The target was a DUF6908 domain-containing protein from Halorubraceae.

Target sequence: MDAISEMLGNLGVPSVAEMNVNENYTITVDGFEDLTIEKIGDGRLSVGHYYTQRGDLMSDPEVVFMIDDDEWRAVRYTQHPLAHEHDESGLDLSEFLSTWGKNLRRQGFVDAANRRVADD

Starting minibinder sequence: QSFRKIVRDEFRENLEDLLKQLRERGEEELYNELVSAYNSVTLGFGGITAEEAREVLERVKRWARSQ

Folding the sequences together gives this model.
Amino acid sequence: MDAISEMLGNLGVPSVAEMNVNENYTITVDGFEDLTIEKIGDGRLSVGHYYTQRGDLMSDPEVVFMIDDDEWRAVRYTQHPLAHEHDESGLDLSEFLSTWGKNLRRQGFVDAANRRVADD
Amino acid sequence: QSFRKIVRDEFRENLEDLLKQLRERGEEELYNELVSAYNSVTLGFGGITAEEAREVLERVKRWARSQ
């Protein structure tokens, strides 16, 4: 997922391997749901948009990747109420992830990650 | 922008119930159209505007009322 790696690089994170577990970043672009990137386990990265509905936190969507040596495998996809899928061998999300990445760039999330670092 | 967010919120208030009804009635084409419109409003997928997406939502709501 090249857009996510680029956002992390702009945030000063050269690789997921160097993140601590529970280390997280939230990127805000006006007009869109915030994007949260969180290391949730060894080699496990969560990337998602969330919203609150009646007190419950809803994924829209969240993708969890297993990352081995720069190889990203999508293992979980959650989008309330449409889908909740889990397959440790890898979900077939290549078309979705390509489109999502292009949209995140066009929406300004990559640039916003750089602006956040500059503001620190 | 603010209109897109209004449409998004309207989808979120109705989506689970409408999708359940569409599935129960076997309305596969309309089901897929509603999902596609939602993803366009929220994620920027597809080539439809927020106004076009709202028209899809209103069509499904009218369908549901006629059931």

All structures and effects described here came from computational prediction, and none was confirmed by experiment.

## Step 1: Y38V and L43T

Y38V and L43T, both in the binder's second helix, together had a strongly negative predicted effect. Tyr38 had lain against target Asp60 and hydrogen-bonded to it, while Leu43 had rested on target Pro61 and bonded through its backbone to target Asn103 and Gln107. The variant could not be placed reliably on the target. Its shorter, β-branched side chains may have lacked the necessary reach, but neither mutation could be blamed separately.

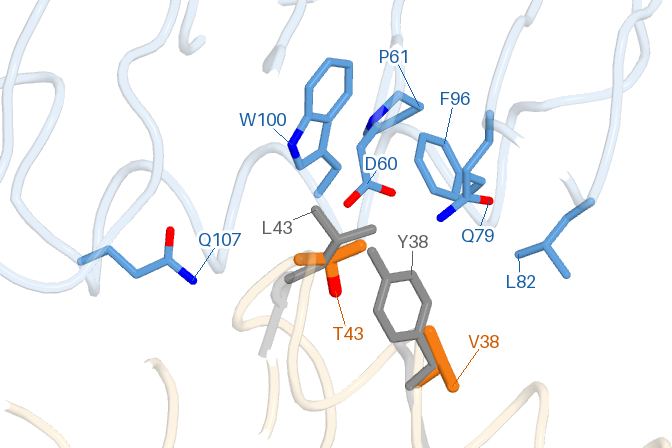
Y38V and L43T laid onto the earlier design's pose near target Asp60, Pro61 and Phe96, with old side chains gray, new ones orange and target residues blue. Throughout, dashed lines are the polar contacts of just the one model drawn; the description keeps to bonds found in a majority of the models.

## Step 2: E10M and F45Y

Combining E10M in the first helix with F45Y in the loop after the second made predicted binding much weaker than the baseline, still the starting design. Binder Glu10 had no consistent partner, whereas Phe45 had nestled against target Phe96, Thr99 and Trp100. A hydroxyl added at this largely nonpolar patch was the likelier problem, although no dependable bound structure emerged to support that inference.

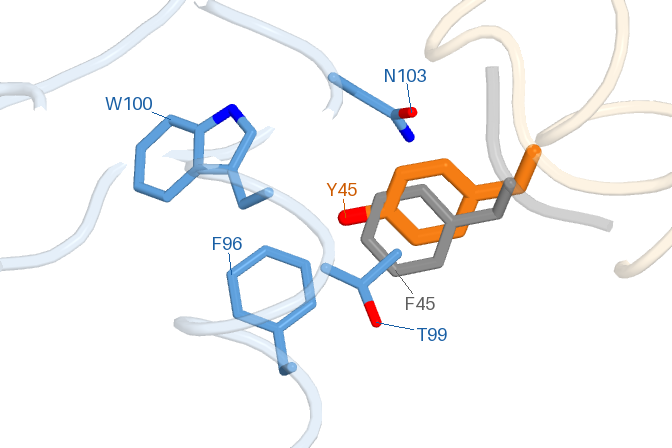
F45Y beside target Phe96, Thr99, Trp100 and Asn103.

## Step 3: L15D and L43I

The predicted effect of L15D with L43I was strongly negative. The two binder leucines, in the first and second helices, had touched target Pro81 and Pro61 respectively, and the variant's binding geometry was uncertain. Aspartate put a charge where a nonpolar contact had been, and isoleucine moved the side-chain branch closer to the backbone. Either could have spoiled the fit.

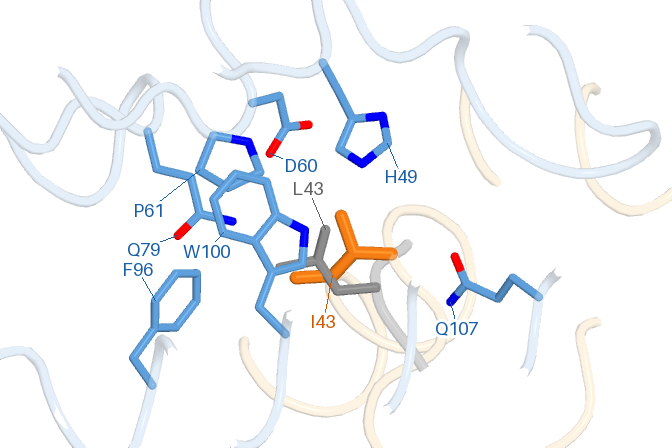
L43I among target residues including His49, Pro61, Phe96 and Trp100.

## Step 4: E13K and F45V

With E13K and F45V, predicted binding was far weaker. Glu13, on the binder's first helix, had formed a salt bridge with target Arg54, which a lysine would be expected to repel. Valine offered much less surface than binder Phe45 to the target's aromatic patch. Both explanations remained tentative because the prediction settled on no convincing complex.

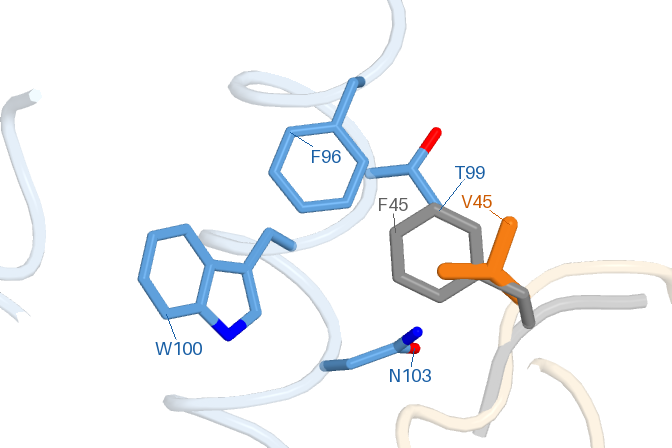
F45V with target Phe96, Thr99, Trp100 and Asn103.

## Step 5: L19E and N32D

L19E in the first helix and N32D in the second made predicted binding stronger, and both entered the baseline. Binder Glu19 lay against target Leu82 as the leucine had, while binder position 32 had no persistent target contact before or after. A new hydrogen bond joined binder Tyr31 to the backbone of target Leu82. Glutamate may have preserved packing through its methylene groups while offering its charge to water, though this step alone could not divide the credit.

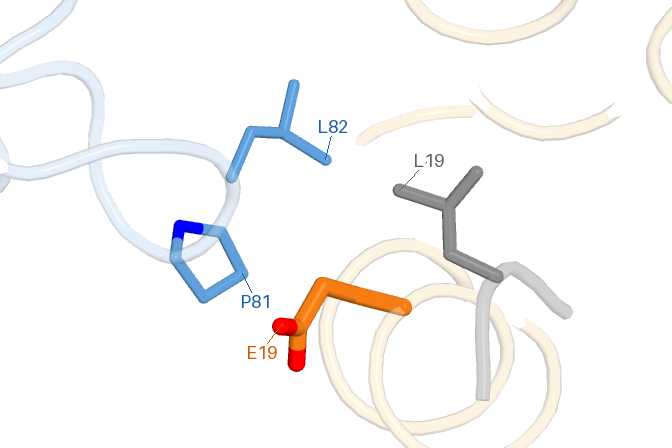
L19E next to target Pro81 and Leu82.

## Step 6: Q1I and G44L

Q1I at the amino terminus and G44L in the loop after the second helix had a negative predicted effect relative to the new baseline. Binder Gln1 had only grazed target Asp30 and Gly31, and isoleucine made no lasting contact. Binder Leu44 reached target Phe32 but lacked the glycine's backbone hydrogen bond to target Asn103, and binder Tyr38 gained contact with target Gln79. Glycine's conformational freedom may have been worth more than the added packing, although Q1I could also have contributed.

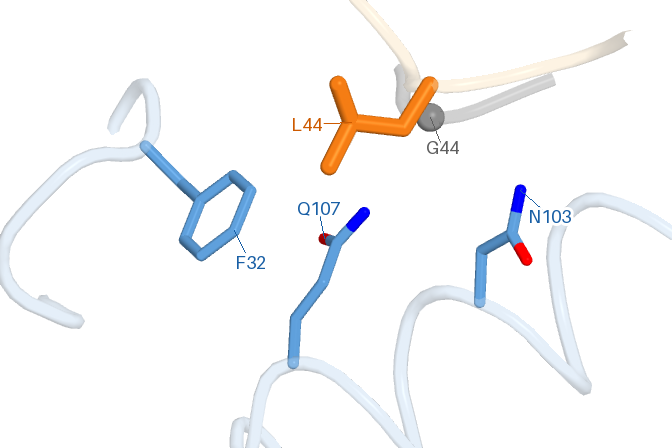
G44L with target Phe32, Asn103 and Gln107.

## Step 7: Y38P

The single mutation Y38P left predicted binding much weaker. In the baseline, binder Tyr38 had hydrogen-bonded to target Asp60 and leaned on both that residue and target Leu82. No trustworthy arrangement was found for the variant. Proline removed the ring and hydroxyl and, having no backbone amide hydrogen, may also have distorted the second helix.

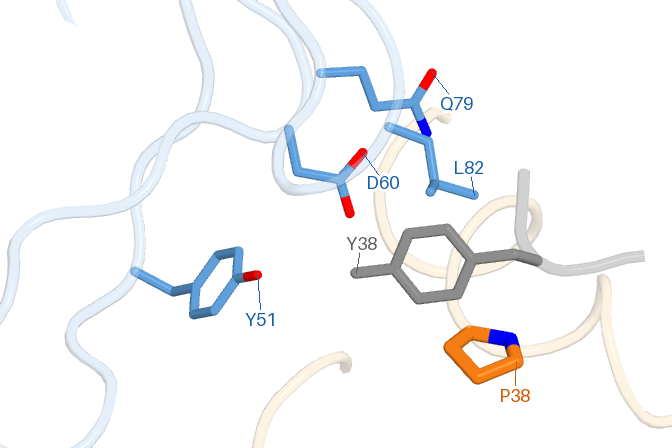
Y38P near target Tyr51, Asp60, Gln79 and Leu82.

## Step 8: E19L

E19L restored the binder's original leucine while keeping Asp32, and the predicted effect was negative. Leucine still touched target Leu82, but that target residue lost its contact with binder Leu15 and its backbone hydrogen bond with binder Tyr31. The reversal isolated a benefit of Glu19, apparently an indirect one that helped neighboring binder residues settle around the target's leucine.

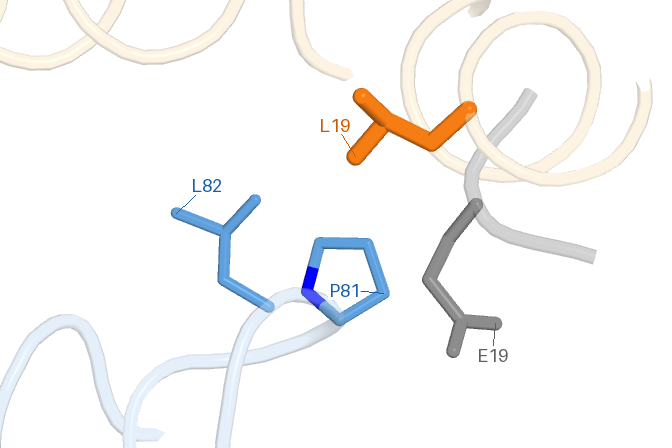
E19L beside target Pro81 and Leu82.

## Step 9: F45S

F45S, in the binder's loop, had a large negative predicted effect. Where phenylalanine had covered target Phe96, Thr99 and Trp100, serine merely brushed target Thr99 and Asn103. A small polar side chain probably could not replace the nonpolar surface that the ring had buried against this target helix.

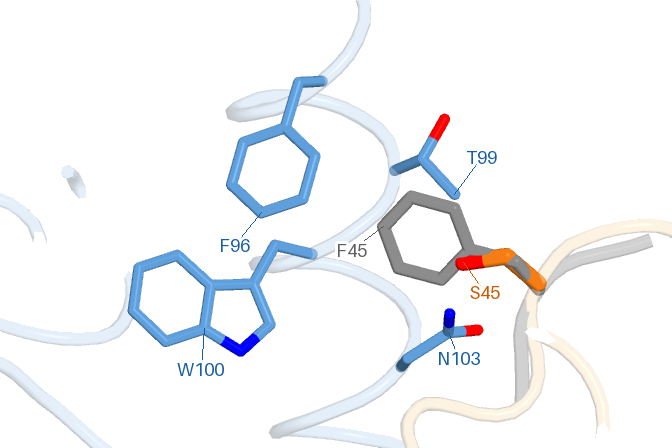
F45S facing target Phe96, Thr99, Trp100 and Asn103.

## Step 10: N39R and F45Y

When N39R accompanied F45Y, predicted binding became far weaker. Asn39, in the binder's second helix, had hydrogen-bonded to target Gln79, and arginine may have been too long for that spacing. The variant had no reliable position on the target, however, and the tyrosine at the aromatic patch could equally have been responsible.

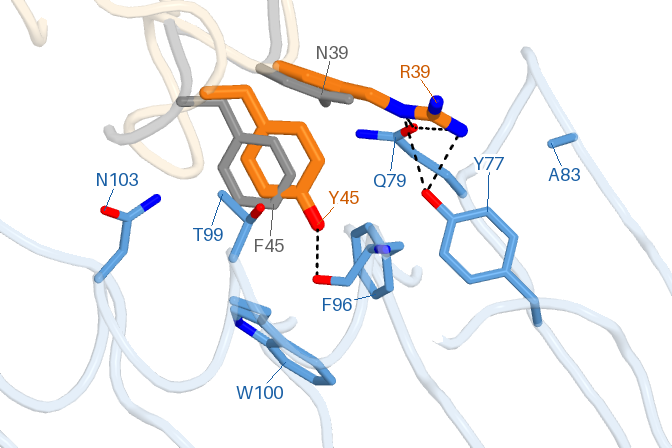
N39R and F45Y with target residues including Gln79, Phe96, Thr99 and Trp100.

## Step 11: R12H and E19L

The first-helix pair R12H and E19L gave a strongly negative predicted effect. Binder His12 kept the arginine's contact with target Tyr51 and its backbone hydrogen bond to target Gln53, but the salt bridges to target Glu33 and Asp60 became hydrogen bonds. Binder Tyr31 lost its bond to target Leu82, and binder Leu43 left target Phe96, while binder Arg8 and Phe45 gained packing against target Glu33 and Asn103 respectively.

Since E19L alone had cost less, the comparison suggested that these target carboxylates favored a long, positively charged arginine over a shorter, mostly neutral histidine.

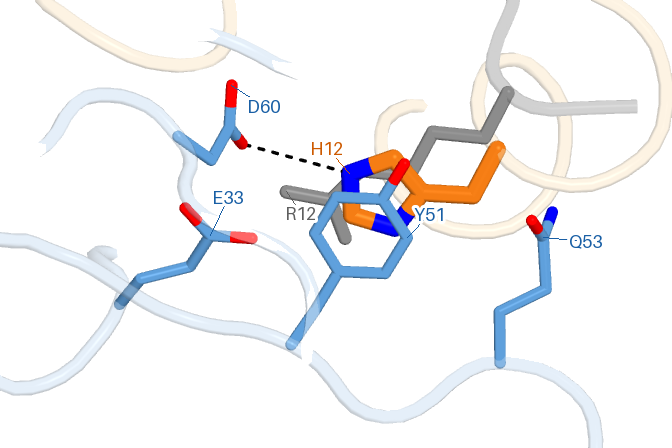
R12H among target Glu33, Tyr51, Gln53 and Asp60.

## Step 12: L43N

Predicted binding with L43N alone was much weaker. Binder Leu43 had rested against target Pro61 and Phe96. Asparagine instead touched target His49 and hydrogen-bonded to the backbone of target Asp60, keeping its own backbone bonds to target Asn103 and Gln107. Binder Phe45 gained contact with target Asn103, but binder Glu13 lost its salt bridge to target Arg54. The new polar bond apparently did not repay the loss of hydrophobic packing.

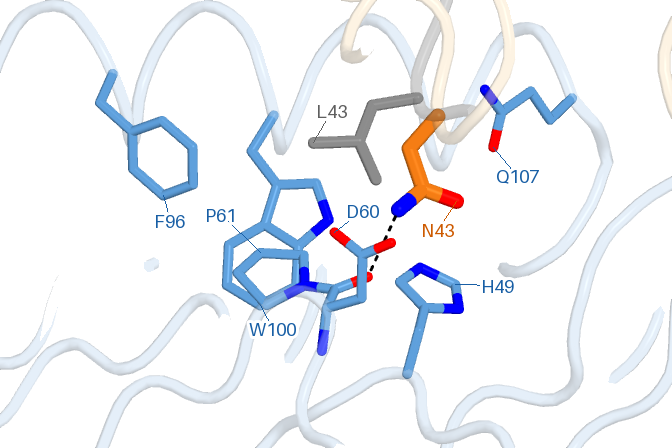
L43N near target His49, Asp60, Pro61 and Phe96.

## Step 13: E19K and L43F

Together, E19K and L43F produced a large negative predicted effect. Binder Lys19 exchanged target Leu82 for Pro81, touching it and bonding to its backbone. Binder Phe43 retained target Pro61 and Phe96 and reached Gln79, but lost the backbone bond to target Gln107.

Although binder Tyr38 also gained contact with target Gln79, binder Arg4 and Gly44 lost their hydrogen bonds to target Gly31 and Asn103 respectively, and binder Phe45 parted from target Trp100. The larger ring may have displaced the adjoining loop, but its effect was not separated from the charge reversal.

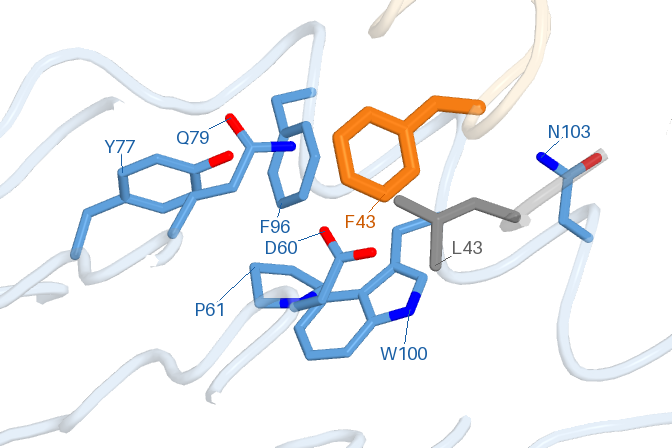
L43F among target residues including Pro61, Gln79, Phe96 and Trp100.

## Step 14: F45Y

On its own, F45Y made predicted binding far weaker. The binder's tyrosine touched target Thr99 but no longer Phe96 or Trp100. An aromatic ring was therefore not sufficient, perhaps because the hydroxyl needed extra room or was costly to bury. This mutation could have explained much of the loss in steps 2 and 10, without showing that its partners there were harmless.

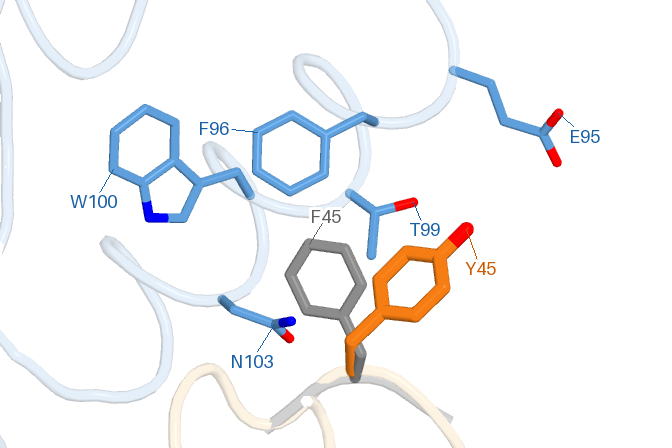
F45Y alongside target Glu95, Phe96, Thr99, Trp100 and Asn103.

## Step 15: K5L

K5L, early in the first helix, had a positive predicted effect and was carried into the baseline. Binder Lys5 had lain against target Gly31, whereas leucine only skimmed it, so the contacts did not explain the gain. Leucine's tendency to form helices, or the removal of a positive charge near the helix's amino end, might have steadied the binder.

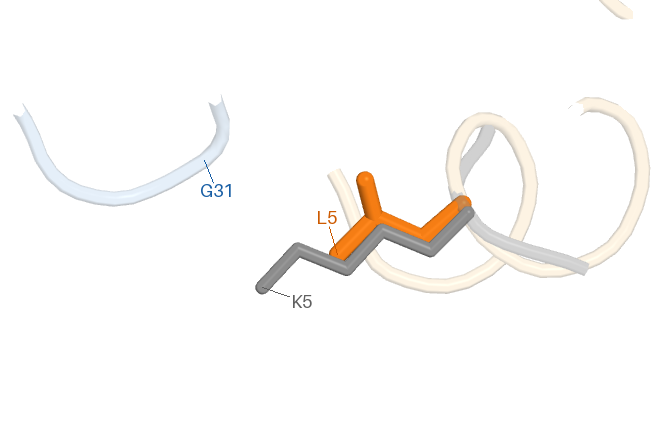
K5L beside target Gly31.

## Step 16: L43Y

Against the updated baseline, L43Y gave much weaker predicted binding. Binder Tyr43 hydrogen-bonded to target Gln79 and to both the side chain and backbone of target Asp60. It lay against target Asp60 and Pro61 and kept the backbone bonds to target Asn103 and Gln107, but lost leucine's contact with target Phe96. As with asparagine, added hydrogen bonds seemed a poor exchange for a well-fitted nonpolar side chain.

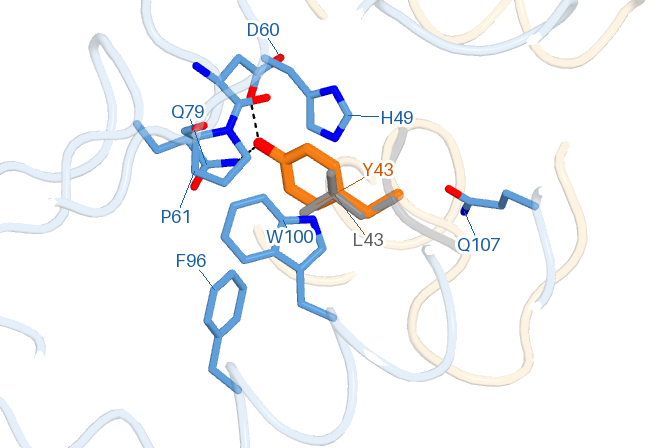
L43Y with target residues including Asp60, Pro61, Gln79 and Phe96.

## The resulting design

The best design was the baseline established in step 15. It carried K5L, L19E and N32D, and its predicted binding was far stronger than that of the starting design, with a confidently modelled interface.

Final sequence: QSFRLIVRDEFRENLEDLEKQLRERGEEELYDELVSAYNSVTLGFGGITAEEAREVLERVKRWARSQ

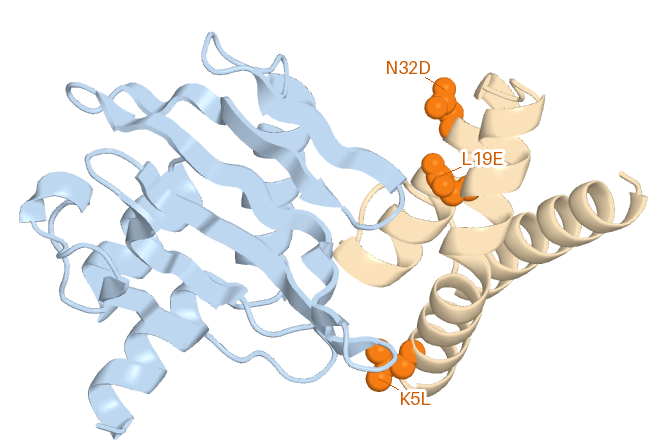
The whole final complex, with the target pale blue, the binder pale orange and the side chains changed by K5L, L19E and N32D as orange spheres.

The predictions favored closely fitted hydrophobic side chains on the binder: leucine at position 43 against target Pro61 and Phe96, and phenylalanine at 45 against target Phe96, Thr99 and Trp100. Between them, glycine appeared to suit backbone bonding to target Asn103. Polar recognition came from binder Arg8 and Arg12 at the target's acidic residues, Glu13 at target Arg54, Tyr38 at target Asp60 and Asn39 at target Gln79, although of these only Tyr38 was mutated alone. Near target Leu82, glutamate was preferred to leucine at binder position 19. Leucine was preferred to lysine at binder position 5, while the contribution of binder Asp32 remained unknown.

The predictions most clearly disfavored polar or aromatic replacements for binder Leu43, serine or tyrosine in place of Phe45, and proline at position 38. Giving up the charge of binder Arg12 also appeared costly. Overall, they favored preserving nonpolar fit and charge pairing over adding contacts at their expense.